The target is a calcineurin-like phosphoesterase domain-containing protein from Pseudomonadota: MLIAQITDTHLVLGGRKLAGRFDTEAAFDRLMQSLADQPVKPDLILFSGDLCEDAGEAECLHIGRALRSLGIPVLAVPGNHDARAPMLKGLEGMVEETGSGHLCVEDASRSVTILGLDTLVDGAPQGALCTARLAWLEDALSRNSGEEILIFMHHPPIATGQGNMDAIALGEGRPRFAELVAGHGGIKGILCGHMHRAITGSLAGVPVFIASSASHQLALDLREGQPYRFSTDPAQYALHIVEPGKPIVSHLVTV

The starting design is an 88-residue minibinder: DRIEELIADLNAQIARFPVLDDGEKEYIDYEIAASARGYGPEVFEEPSRRFLKALGYSPDSDLGRFLAEARRRIEEVRAEVAAERARR

Folding the sequences together gives this model.
Amino acid sequence: MLIAQITDTHLVLGGRKLAGRFDTEAAFDRLMQSLADQPVKPDLILFSGDLCEDAGEAECLHIGRALRSLGIPVLAVPGNHDARAPMLKGLEGMVEETGSGHLCVEDASRSVTILGLDTLVDGAPQGALCTARLAWLEDALSRNSGEEILIFMHHPPIATGQGNMDAIALGEGRPRFAELVAGHGGIKGILCGHMHRAITGSLAGVPVFIASSASHQLALDLREGQPYRFSTDPAQYALHIVEPGKPIVSHLVTV
Amino acid sequence: DRIEELIADLNAQIARFPVLDDGEKEYIDYEIAASARGYGPEVFEEPSRRFLKALGYSPDSDLGRFLAEARRRIEEVRAEVAAERARR
Repeated sequence: MLIAQITDTHLVLGGRKLAGRFDTEAAFDRLMQSLADQPVKPDLILFSGDLCEDAGEAECLHIGRALRSLGIPVLAVPGNHDARAPMLKGLEGMVEETGSGHLCVEDASRSVTILGLDTLVDGAPQGALCTARLAWLEDALSRNSGEEILIFMHHPPIATGQGNMDAIALGEGRPRFAELVAGHGGIKGILCGHMHRAITGSLAGVPVFIASSASHQLALDLREGQPYRFSTDPAQYALHIVEPGKPIVSHLVTV
Repeated sequence: DRIEELIADLNAQIARFPVLDDGEKEYIDYEIAASARGYGPEVFEEPSRRFLKALGYSPDSDLGRFLAEARRRIEEVRAEVAAERARR
């Protein structure tokens, strides 16, 4: 199964440039063209959050229409810049609402079960897995006992060494999440966004893949206490080769 | 609207700080906009403190005072917009 991971498009319509510099609409158009031009069509798109810069309904509707035109199934979760109501409206068929109102998704119809986690905290840049979201995850893992699982989420559950962004990664629920990951035994990987950098690591022996932004990147800085800075690195997304009984193989695609 | 006018005004004031390079201005411009449009003024505080420390400026410097005033203005305008929306 070939999975395209896209993340952190931060779409703004109406001609405004992000930070006075980044044309996120043009970057999104190039992303759509790159996905359409892939010589091997992805079987699934996973959108790991921060679809829209300002949680806009118009931006979510625009994204949903563009993604549907690709003819590839899509699953999405919110990032810290998104809001749930606009995503439910604009990304119908690509998001699912739980009984607690979170946007967690399960697709068990594939050779590897896909779980998407909502890590959004309204009004905050850091993520969380509250009691309700952890209960949903625990239940989904129990239903898929003995299955191979791929998780995707916006906020990374690991420290990356980029301290300015680590401070706003996954916060509440992180220790319990690690316990659930360790205890299942079938989790093949955890796909994340948020960091605007391509980063690999692990959690409880499970690979963690943080994809770079499909719009704009942050400069590497491993020093303590530094503000982040935008880089000139190109927009990217990831292609993951996901097969039962085999490790995930990941490719970065420059847009 | 009131939020976009505030952002434009604050960005114009930052552009006139000769001690900042273009990358530093971009960072502050983005943090002001993110705080004004979405997160609110409290999330601006921590990035501001790290920025001042990294550049070696005290909170009492011209830049430090500007950032503190920017936070206050963001709080004020967001409260005004919220009050106007509640009356609709």

The site on the target is almost all loop: His10, Arg16, Leu18, Ala19, Arg21, Glu53 to Ala55, Asn80 to Ala83, Leu120, Gly123 to Pro125 and Gly225 to Phe230, with Asn164 contributed by a helix. All structures and binding outcomes here are computed, not measured. Each variant is built on and compared with the incumbent, the best design so far. The starting design cannot be placed on the target with confidence, so its residues have no dependable contacts.

The first variant combines p.Glu31Leu in binder helix 2 with p.Phe51Tyr in helix 3. It is predicted to be a weaker binder than the incumbent. Removing a charge and adding a hydroxyl leaves the placement uncertain, so no contact explains the loss.

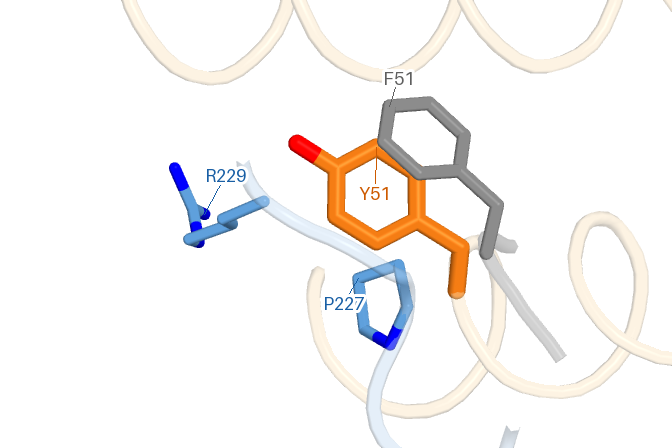
The p.Phe51Tyr mutation near target Pro227 and Arg229, with the old side chain gray, the new one orange and target residues blue. In every panel, a dashed line is a polar contact in that particular model; only those that persist from model to model count as bonds in the text.

The p.Tyr27Glu mutation replaces an aromatic residue of helix 2, without a known partner, with an acid. Predicted affinity falls. The binding mode stays unresolved, though the ring may offer a packing surface that glutamate cannot.

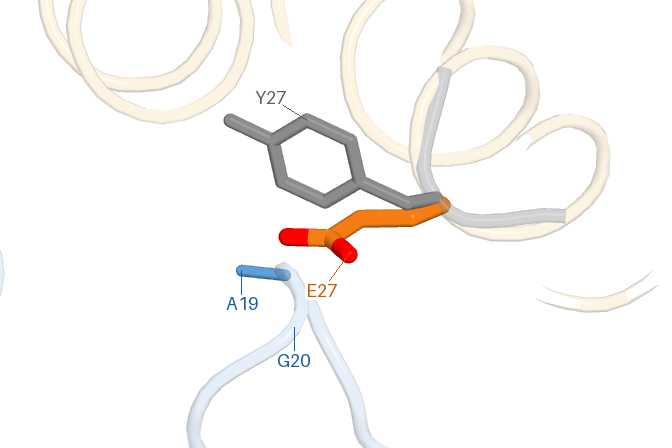
The p.Tyr27Glu mutation with target Ala19 and Gly20, the old binder overlaid on the new pose.

In helix 4, p.Glu75Ala shortens another acid with no assignable contacts. The modelled complex is destabilized. Alanine generally suits helices, but this variant is no more clearly docked, and the cause is unknown.

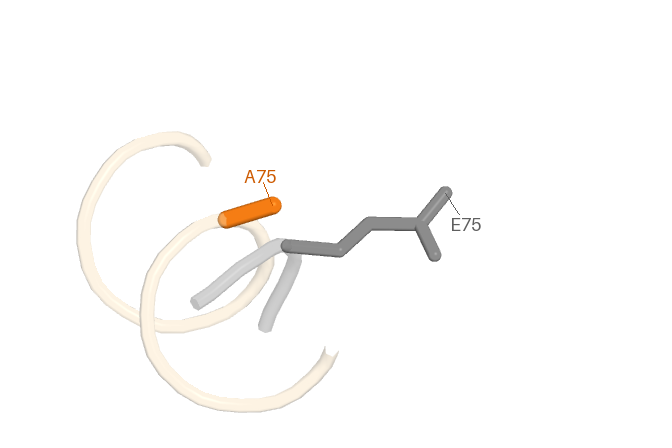
The p.Glu75Ala mutation, the old binder overlaid on the new pose, with no target residue close enough to draw.

Next, p.Glu26Asp accompanies p.Tyr27Glu, altering neighbors in helix 2 whose partners are undefined. This variant is expected to bind more weakly. It also lacks a reliable position, and shortening residue 26 does not make up for the mutation at 27.

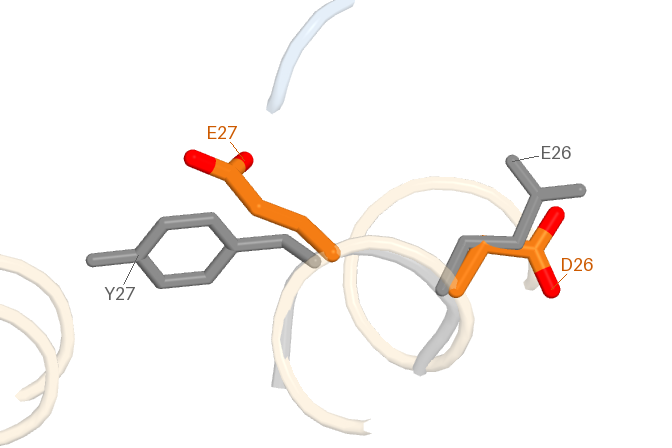
The p.Glu26Asp and p.Tyr27Glu mutations, the old binder overlaid on the new pose, with no target residue in range.

With p.Glu31Asp, the still unplaced Glu31 keeps its charge and loses a methylene. Computed affinity drops. No trustworthy contacts emerge, although aspartate's shorter reach or poorer fit in helices could be responsible.

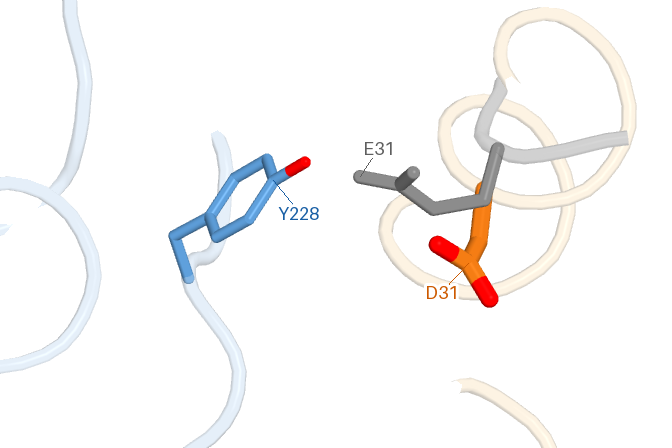
The p.Glu31Asp mutation beside target Tyr228.

The pair p.Glu24Trp and p.Glu26Phe turns helix 2 acids with no established partners into large aromatics. The complex is predicted to be less stable. The added hydrophobic surface does not settle the binder anywhere, and the two effects cannot be separated.

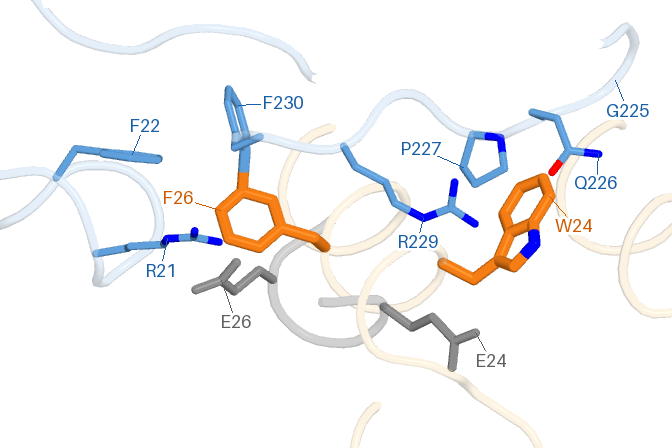
The p.Glu24Trp and p.Glu26Phe mutations near target Arg21, Phe22, Pro227, Arg229 and Phe230.

Another variant, p.Tyr27His with p.Tyr39Leu, replaces tyrosines of helix 2 whose contacts are unknown. It is modelled as the weaker binder. Docking remains doubtful. Losing a large ring or a hydroxyl could matter at either position.

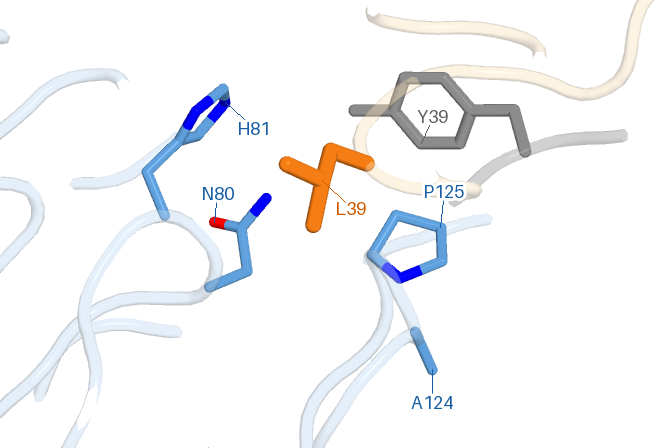
The p.Tyr39Leu mutation with target Asn80, His81, Ala124 and Pro125, the old binder overlaid on the new pose.

Together, p.Asp21Ala and p.Phe51Glu remove an acid from a binder loop and put one into helix 3, again at positions without defined contacts. Expected affinity declines. The model offers no credible arrangement to show which mutation is responsible.

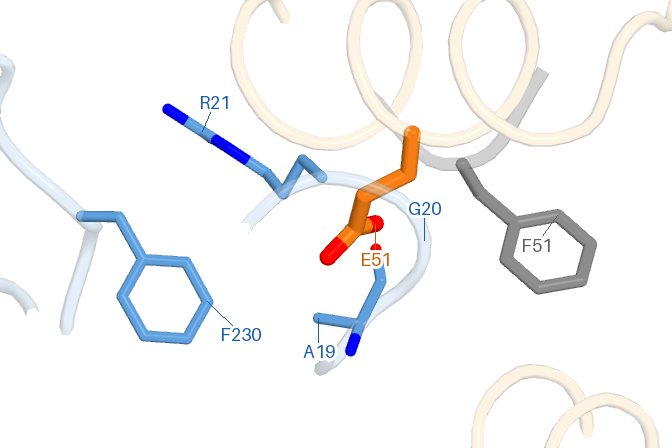
The p.Phe51Glu mutation with target Ala19, Gly20, Arg21 and Phe230, the old binder overlaid on the new pose.

On its own, p.Glu24Ala trims Glu24 of helix 2, which has no assigned partner, to a methyl group. This destabilizes the computed complex. The placement is still ambiguous, but both variants lacking this acid fare worse, so its charge may be useful.

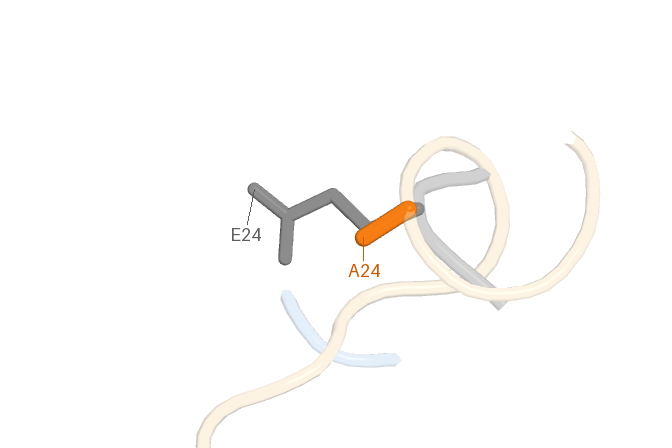
The p.Glu24Ala mutation, the old binder overlaid on the new pose, with no target residue nearby.

The p.Asp62Pro mutation puts a rigid ring into helix 4, replacing an aspartate with no known contacts. The variant is predicted to be a far stronger binder and becomes the incumbent. The binder now has a defined position, yet Pro62 makes no persistent contact with the target, so the effect is presumably indirect. Proline is often well tolerated at the beginning of a helix, and here it may fix the local backbone and help organize the fold.

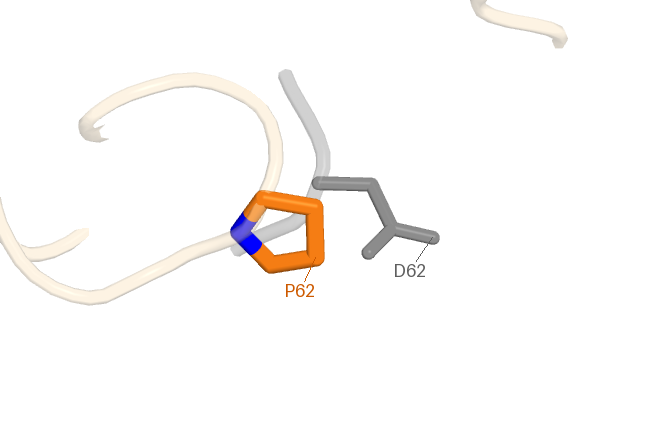
The p.Asp62Pro mutation, with no target residue close enough to draw.

Next come p.Gly38Arg in helix 2 and p.Arg50Gln in helix 3. Gly38 has no lasting contact with the target, while Arg50 only grazes target Ala167 and Gly225. Predicted affinity rises, and both mutations are carried forward. Arg38 hydrogen-bonds to the backbone of target Asn80 and Asp82 and lies against His81, while Gln50 rests on target Gly225. Arginine's long reach and hydrogen-bond donors suit the exposed carbonyls of a loop. That plausibly explains the gain, although neither mutation is tested alone.

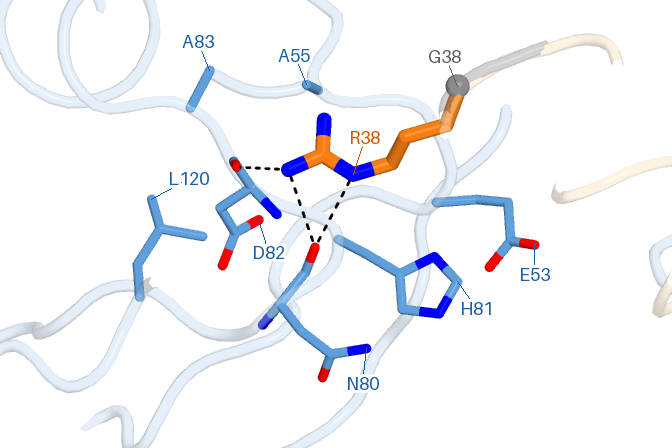
The p.Gly38Arg mutation among target Glu53, Ala55, Asn80, His81, Asp82, Ala83 and Leu120.

In helix 4, p.Glu69Asp shortens an acid that does not consistently touch the target. The modelled stability of the complex is essentially unchanged, and the incumbent stays. Asp69 is also out of contact, so a mutation that preserves charge probably has little to disturb.

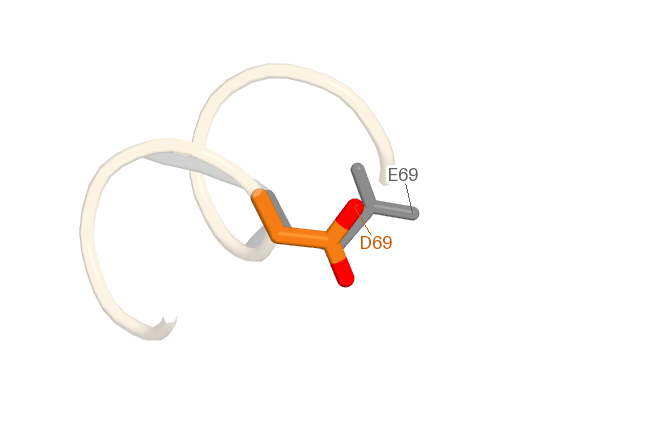
The p.Glu69Asp mutation, with no target residue in range.

The p.Ile32Ser mutation puts a small polar residue into helix 2, where Ile32 has no regular contact with the target. This variant is expected to be a far weaker binder, and the complex can no longer be modelled with confidence. Ile32 probably belongs to the binder's own hydrophobic core, holding helix 2 in place in a way serine cannot.

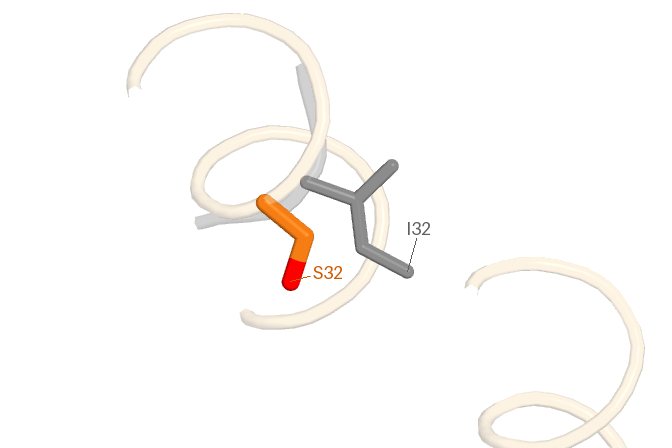
The p.Ile32Ser mutation, with no target residue near enough to show.

A further variant pairs p.Pro47Ile in helix 3 with p.Glu75Ala in helix 4, where neither original residue engages the target. Computed affinity rises, and this becomes the incumbent. The new side chains also stay out of contact, but binder Glu26 now sits against target Phe230. Removing a proline may regularize helix 3 and adjust how the binder lies. Although p.Glu75Ala alone fares worse in the starting design, that background is too different to assign the credit here.

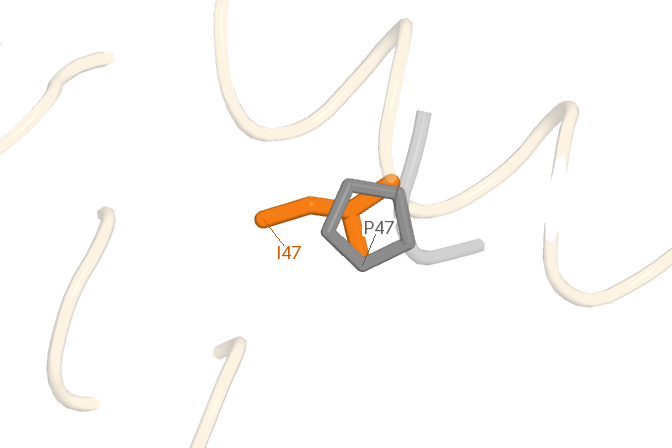
The p.Pro47Ile mutation, with no target residue close by.

The mutations p.Glu31Lys and p.Arg38Tyr both fall in helix 2. Glu31 hydrogen-bonds to and leans on target Tyr228, while Arg38 holds the backbone of target Asn80 and Asp82 and touches His81. The predicted complex is destabilized, and neither mutation is kept. Lys31 preserves both kinds of contact with Tyr228. Tyr38 lies against target Ala55 and His81 and keeps the Asp82 backbone bond, but loses the one to Asn80. New packing appears elsewhere, with binder Glu26, Arg37 and Tyr39 meeting target Arg21, Asp54 and His81 respectively, without making up the difference. The lost hydrogen bond may be the cause, but so may the charge reversal at 31, given the arginines around this site.

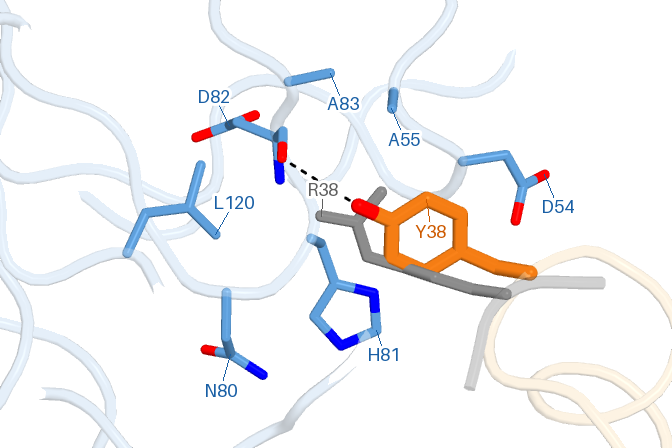
The p.Arg38Tyr mutation among target Asp54, Ala55, Asn80, His81, Asp82, Ala83 and Leu120.

The best design carries p.Gly38Arg, p.Pro47Ile, p.Arg50Gln, p.Asp62Pro and p.Glu75Ala. It has a confidently modelled interface and is predicted to bind far better than the start: DRIEELIADLNAQIARFPVLDDGEKEYIDYEIAASARRYGPEVFEEISRQFLKALGYSPDSPLGRFLAEARRRIAEVRAEVAAERARR

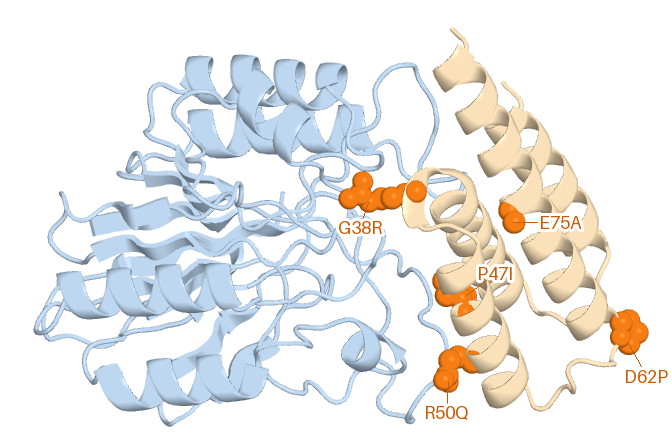
The whole final complex, with the target pale blue, the binder pale orange and side chains that differ from the start as orange spheres.

For this target, the predictions favor an interface carried mainly by binder helix 2, with acids facing the target's arginines. Binder Asp21 and Glu24 form salt bridges with target Arg229, and binder Glu26 forms one with target Arg21 while touching Phe230. Binder Glu31 supplies a polar partner for target Tyr228. Position 38 appears to suit a long hydrogen-bond donor such as arginine, reaching the backbone of target Asn80 and Asp82.

The models also favor tyrosines that both pack and hydrogen-bond. Binder Tyr27 covers target Pro227 and Tyr228 and bonds to Asn164. Binder Tyr30 lies across target Leu18, Ala19, Glu53 and Phe230 and bonds to Glu53. Binder Tyr39 bonds to target Asn80 and rests along Gly123 to Pro125. From helix 3, the hydrophobic Val43 and Phe51 meet target Pro125 and Pro227 respectively. Binder Arg37 sits close to target Arg16, a possible repulsion that remains untested.

The predictions argue against stripping those acids or aromatics, though that evidence comes largely from uncertainly docked variants, often with paired mutations. They also disfavor combining Lys31 with Tyr38. Away from the interface, they strongly favor keeping Pro62 and avoiding a small polar residue in place of Ile32: the largest predicted effects come from positions that seem to support the binder's fold without contacting the target.